Student: The target is an HK97 gp10 family phage protein: MKFNYNIKVTDNTPQLHEALEAWVERVLTIWGMKVQDYAQLLVPTGTADSTGIEGYVGGALKASITYVVSAAQKIVTIGSNLFYSVYVELGTGIFAEKGNGRKTPWVWQDFNGKWHFTRGMAPRPFLRPAVEDHIKELQEIAVREAEKGE

The starting minibinder is: MARRRGRRNVQVLETEDIPLNDEGDSVLVIYEVYEDEDGDEDVRATFLLYDIGIVRKFARRDLQ

Folding the sequences together gives this model.
Amino acid sequence: MKFNYNIKVTDNTPQLHEALEAWVERVLTIWGMKVQDYAQLLVPTGTADSTGIEGYVGGALKASITYVVSAAQKIVTIGSNLFYSVYVELGTGIFAEKGNGRKTPWVWQDFNGKWHFTRGMAPRPFLRPAVEDHIKELQEIAVREAEKGE
Amino acid sequence: MARRRGRRNVQVLETEDIPLNDEGDSVLVIYEVYEDEDGDEDVRATFLLYDIGIVRKFARRDLQ
């Protein structure tokens, strides 16, 4: 067995750390803004009647989409805290993408007094396509911002 | 009103590992359902940067 000399000092140089954090903050912020914008464009418009989602309010889901950057953790998170965001992204009832939706039909009454009978609705993803349809642009942003780090 | 918050309940839907350049920079994209403070499930996308290639790039710049 050969013993290896383990030297980890280069990861802690002050200039490297500062440059890395600056790049991380710029990239994650731009990614957050871009994905937020794309997700907002994909959110179904309308109300409970036109979307089939009980309690759905026009632009509320669209307005709720936000991002949070933690440069120290090297993450950005994009999402919504509205409870029906999961229903829109993954579907409901017998159409739920994970198969964990309600299996029996139900009814609900919309604001106009109209009754809706449903077994669920198909997924209408807004978040995953906001990223997946724009991978090349997101990659180009990371490269572009690294070149600015000079 | 407030729910117990020992550990965040997170269910991973899917992940993607996306190379950003030929220098080893990558991002892990994680699509999650997580339980918020009210116990409701929400969806999110999280980007996590891997820093190996980035470290090499900045170190080479410092040597020039």

How does it sit?

Tutor: All structures and binding outcomes here are computed predictions, with nothing measured experimentally. The binder's third strand pairs with a target strand, its Ala45, Phe47 and Leu49 making backbone hydrogen bonds to target Ile78, Val76 and Lys74. The binder's helix lies against target Leu16, Ala19, Leu20 and Trp23.

Student: Does binding rise after A45G with R61K?

Tutor: No, predicted binding falls sharply. Binder Ala45 originally touches target Leu127, and binder Arg61 hydrogen-bonds to the target backbone. This candidate cannot be placed reliably, so its contacts are unknown. Glycine may loosen the pairing strand, but neither mutation is isolated.

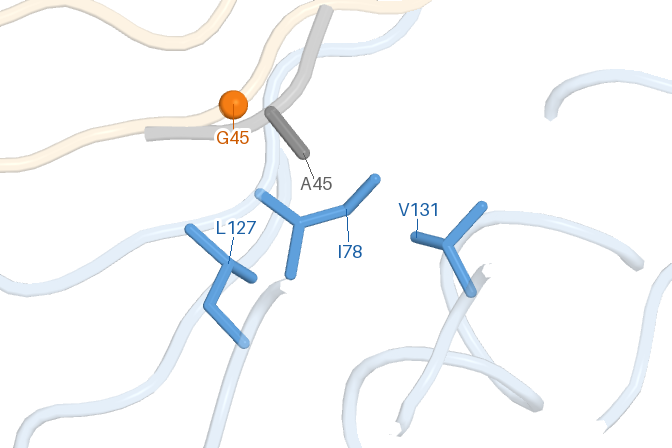
A45G near target Ile78, Leu127 and Val131, with the old side chain gray, the new orange and target residues blue. Here and below, any dashes link polar atoms that lie close in one sampled model; the text goes by what most predictions agree on, which may be fewer bonds.

Student: How does L48V with D51N look for binding?

Tutor: Promising: modelled binding improves, and this becomes the working design. Binder Val48 keeps leucine's contact with target Ile75, while binder Asn51 gives up a salt bridge to target Lys74. Valine's preference for strands may help, as may new binder contacts with target Leu16.

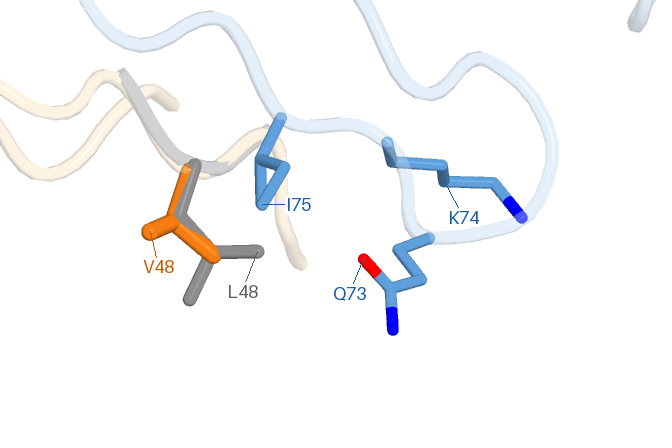
L48V beside target Gln73, Lys74 and Ile75.

Student: Do L13F, I18V and E41P together help or hurt?

Tutor: They hurt badly in the prediction. Beforehand, binder Leu13 meets target Leu90 and Lys98, binder Ile18 meets target Ile135 and Gln139, and binder Glu41 only grazes the surface. Afterwards, no dependable arrangement emerges. Proline could disrupt the third strand, though the blame cannot be separated.

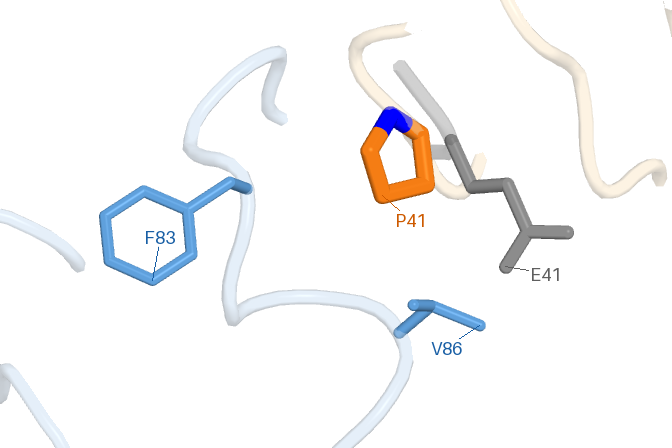
E41P near target Phe83 and Val86.

Student: Is R61K alone a gain-of-affinity mutation?

Tutor: No, it reduces predicted affinity. In the working design, binder Arg61 hydrogen-bonds to the backbone of target Ala146 and Lys148, whereas lysine finds no lasting partner. Both are positive, so arginine's broader hydrogen-bonding group probably matters.

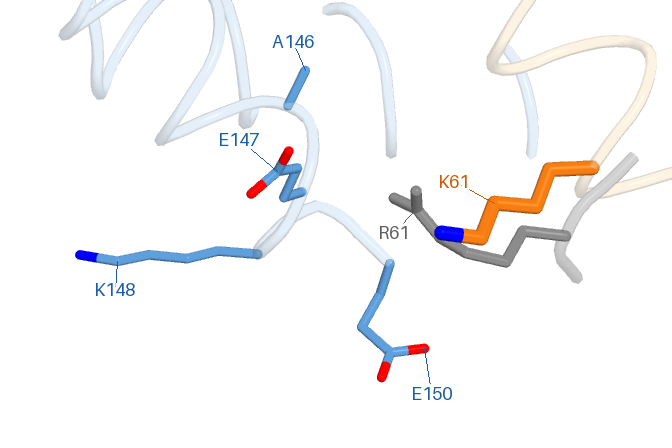
R61K with target Ala146, Glu147, Lys148 and Glu150.

Student: Should the candidate with D42V and N51L bind worse than the working design?

Tutor: No, it is expected to bind better, and both mutations are kept. Binder position 42 touches target Asn81 either way, while the previously idle binder position 51 now reaches target Trp23 and Lys74. Added nonpolar packing and a strand-friendly valine could both contribute.

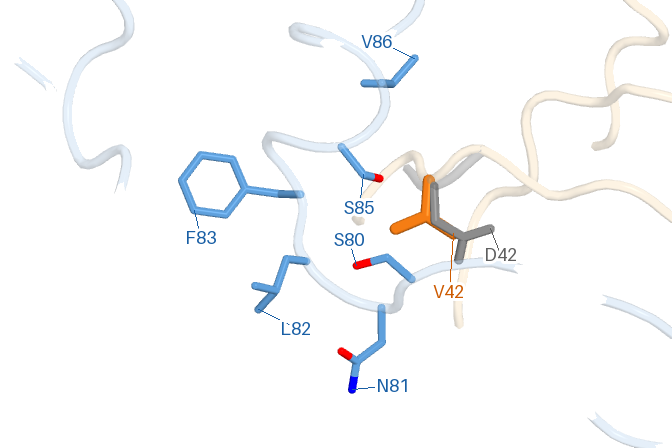
D42V near target Ser80, Asn81 and Phe83.

Student: Does binding rise after L49I with K57E?

Tutor: No, computed binding falls. At binder position 49, isoleucine keeps the backbone bond but trades packing against target Val24 and Lys74 for Trp23. Binder Lys57 brushes target Glu147, while glutamate makes no stable contact. Altered branching or charge repulsion might be responsible.

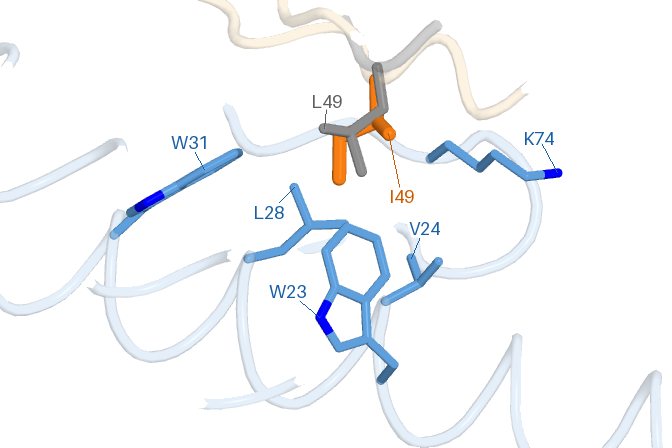
L49I among target Trp23, Val24, Leu28, Trp31 and Lys74.

Student: How does D36H look?

Tutor: Unremarkable, with predicted binding about unchanged, so it is not kept. Binder His36 rests against target Asn81, which aspartate only skims, but that extra contact apparently adds little.

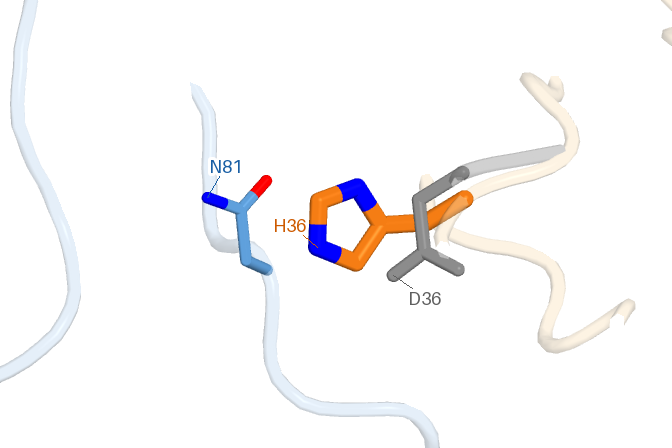
D36H beside target Asn81.

Student: Does I54M with F58L help or hurt?

Tutor: It hurts modelled binding. Binder position 54 still touches target Trp23, but binder Leu58 meets only target Leu16, where phenylalanine covers Ala19, Leu20 and Trp23. Losing that broad ring is a plausible cause, although methionine may share the blame.

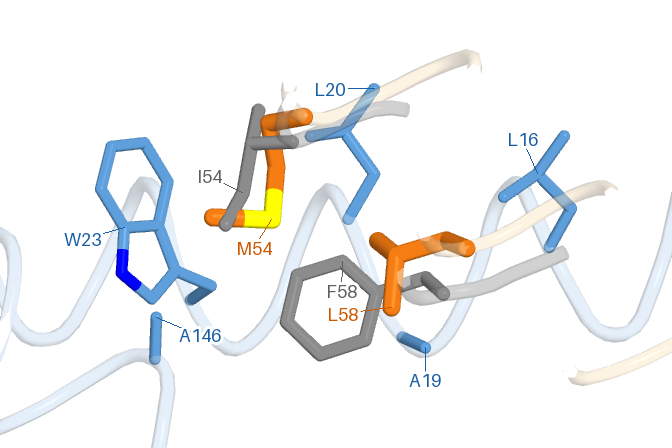
F58L and I54M against target Leu16, Ala19, Leu20 and Trp23.

Student: Does L13R with A45I bring a gain in affinity?

Tutor: No, predicted affinity drops steeply. Binder Arg13 loses leucine's contacts with target Leu90 and Lys98. Binder Ile45 keeps its backbone bond but shifts from target Leu127 to Val131. A charge may suit the first patch poorly, or extra bulk the second; this pair cannot tell us which.

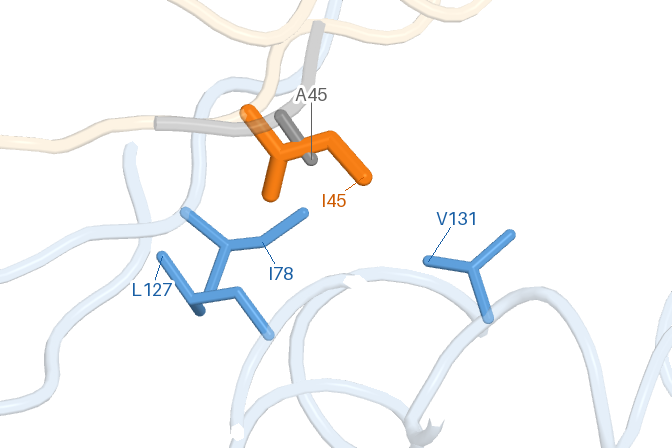
A45I with target Ile78, Leu127 and Val131.

Student: Should R44E bind worse than the working design?

Tutor: No, it is predicted to bind better, and it carries forward. Either side chain lies against target Thr77, but neighbouring binder Val43 gains a backbone hydrogen bond to target Ser80. The benefit may come from longer strand pairing, as no new salt bridge appears.

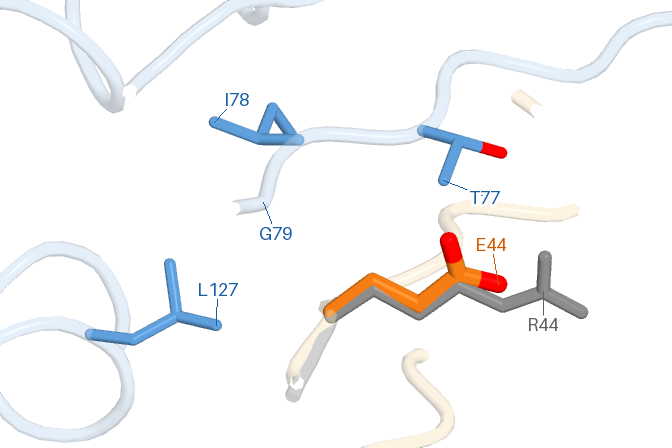
R44E near target Thr77, Ile78 and Gly79.

Student: Does binding rise after L51Y, D62F and L63R?

Tutor: Yes, computed binding rises, and all three join the working design. Binder Tyr51 adds target Val24 to leucine's partners. Binder Phe62 replaces a hydrogen bond to the target Leu16 backbone with packing across target Asn12, Gln15, Leu16 and Ala19, plus a backbone bond to Asn12. Binder position 63 goes from marginal contact to nothing persistent, so the rings seem the likelier contributors.

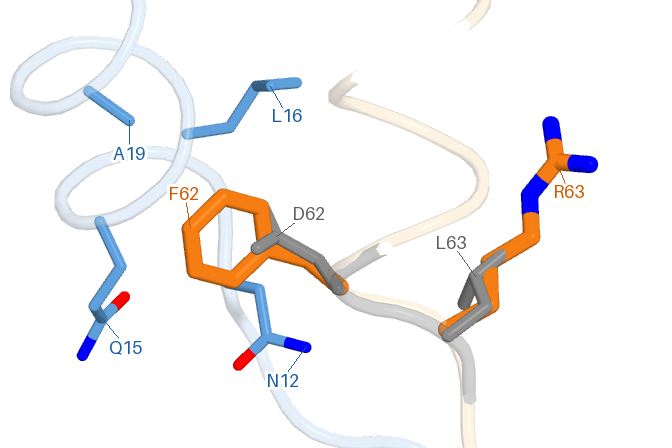
D62F and L63R near target Asn12, Gln15, Leu16 and Ala19.

Student: How does L13F look by itself?

Tutor: Unremarkable: modelled binding holds level, so leucine stays. The ring keeps target Leu90 and adds Glu89 and Arg128, while binder Val29 loses target Val131. The site seems to accept a larger nonpolar group without rewarding it.

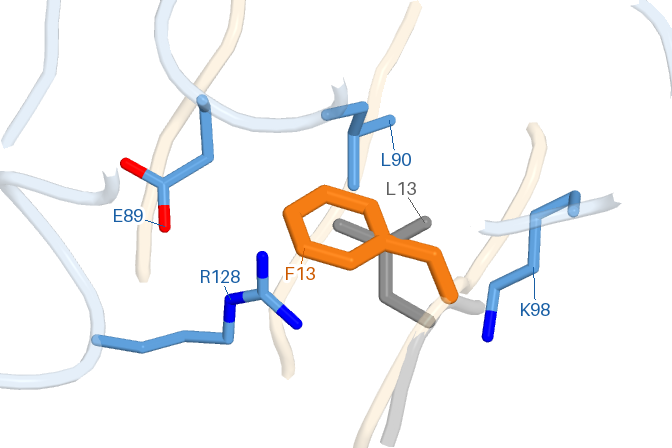
L13F among target Glu89, Leu90, Lys98 and Arg128.

Student: Does L49Y help or hurt?

Tutor: It hurts predicted binding greatly. Binder Leu49 nestles among target Trp23, Val24, Leu28 and Trp31. Tyrosine retains only the tryptophans and loses the backbone bond to target Lys74. Its long, polar-tipped ring probably fits poorly and pries the strands apart there.

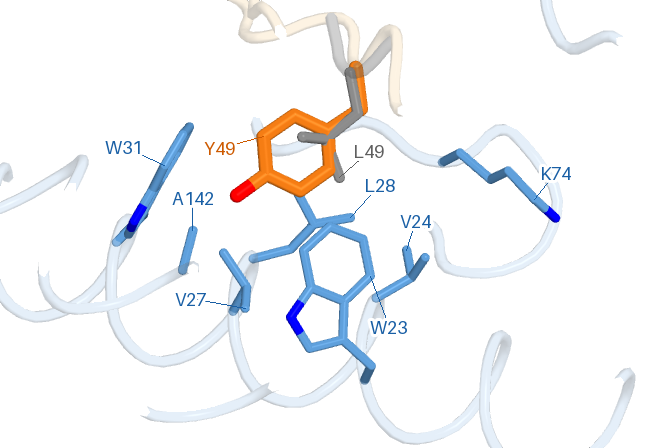
L49Y among target Trp23, Val24, Leu28, Trp31 and Lys74.

Student: Should the candidate with P19N, V42S and V43L bind worse?

Tutor: No, expected binding is about the same, and the working design stands. Binder Asn19 preserves the backbone bond to target Gln139, and binder Ser42 eases away from target Asn81. Binder Leu43 stays paired with target Ser80 while exchanging target Val86 for Phe126 and Leu127. The changes may be harmless or may cancel.

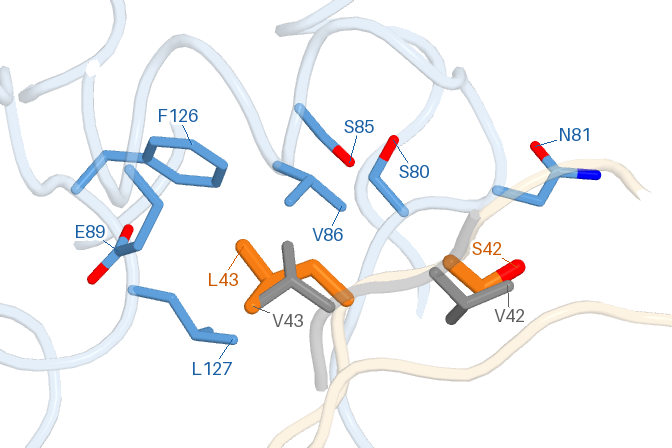
V43L and V42S near target Ser80, Asn81, Val86, Phe126 and Leu127.

Student: Is A45I alone a gain-of-affinity mutation?

Tutor: No, predicted affinity is essentially unchanged, so alanine stays. Isoleucine keeps the bond to target Ile78 and the contact with Leu127, adding Val131. That tolerance points toward L13R in the earlier pair, although the working design has since changed.

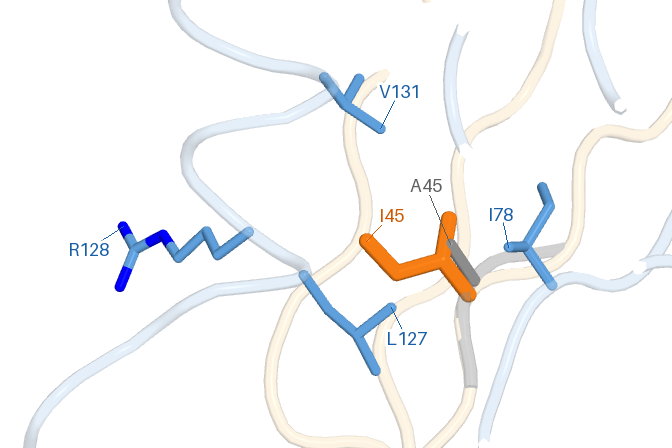
A45I beside target Ile78, Leu127, Arg128 and Val131.

Student: Does binding rise after I18A?

Tutor: No, it stays flat in the prediction, and isoleucine remains. Alanine still touches target Ile135 and Gln139, suggesting that bulk is unnecessary here.

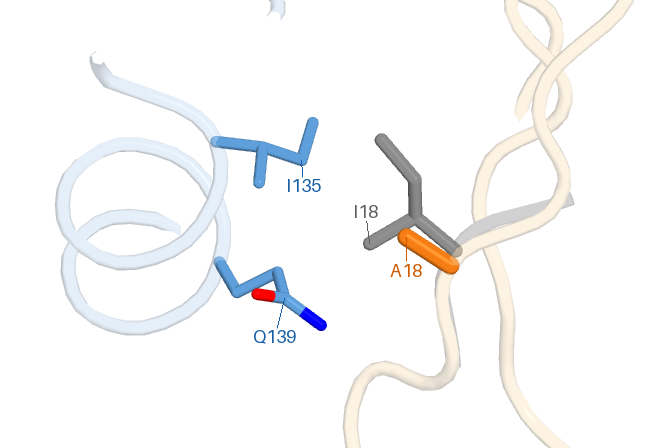
I18A beside target Ile135 and Gln139.

Student: How does Q11G with I54F look?

Tutor: Poor; modelled binding deteriorates. Binder Gly11 loses glutamine's glancing contact with target Lys98, while binder Phe54 keeps target Trp23 and adds Ala142, Val143 and Ala146. The contacts do not explain the decline. Glycine might destabilize the first strand, or the ring might strain the fit.

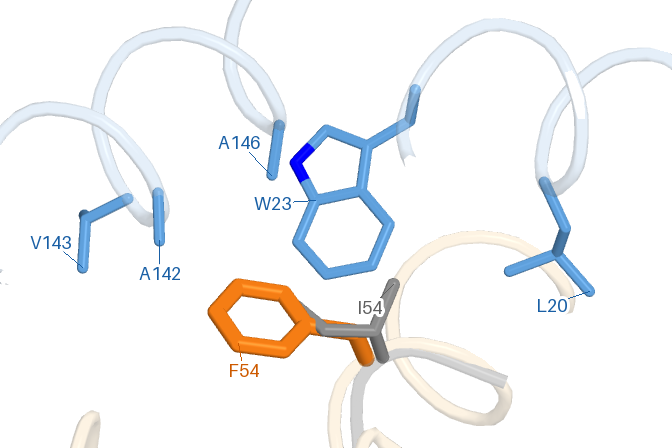
I54F among target Trp23, Ala142, Val143 and Ala146.

Student: Which candidate comes out best overall?

Tutor: The one carrying L48V, D42V, R44E, D51Y, D62F and L63R relative to the start, which it far surpasses in predicted binding: MARRRGRRNVQVLETEDIPLNDEGDSVLVIYEVYEDEDGDEVVEATFVLYYIGIVRKFARRFRQ

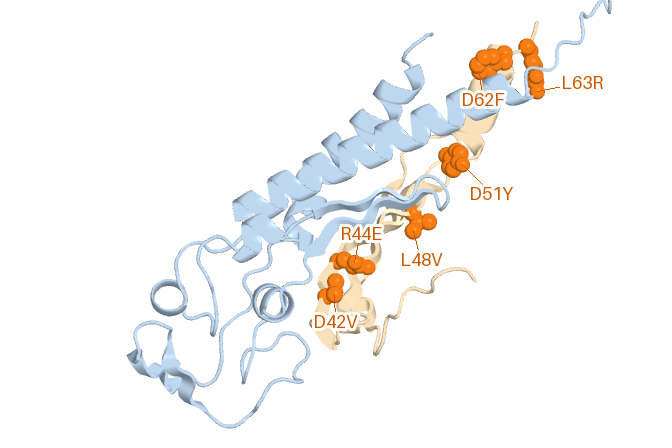
The final complex, with the target pale blue, the binder pale orange and side chains that differ from the start as orange spheres.

Student: What does this target want from a binder?

Tutor: The predictions favor a strand paired along target Lys74 to Ser80 through binder positions 43, 45, 47 and 49, all nonpolar. Binder Phe47 sits among target Trp31, Val76, Ile78, Val131 and Leu138, though no mutation probes it, and leucine suits binder position 49 best of the residues tried. On the strand's other face, glutamate is preferred to arginine at binder position 44.

Along the target helix bearing Trp23, they favor broad hydrophobic cover from binder Tyr51, Ile54, Phe58 and Phe62, with the caution that this evidence comes from combined mutations. Binder position 61 does better with arginine, which reaches the target backbone.

They disfavor tyrosine at binder position 49 and lysine at 61, and, less certainly, arginine at 13 or new glycines and prolines within the strands. Extra bulk at binder positions 13, 36 and 45 adds local contacts without improving predicted binding.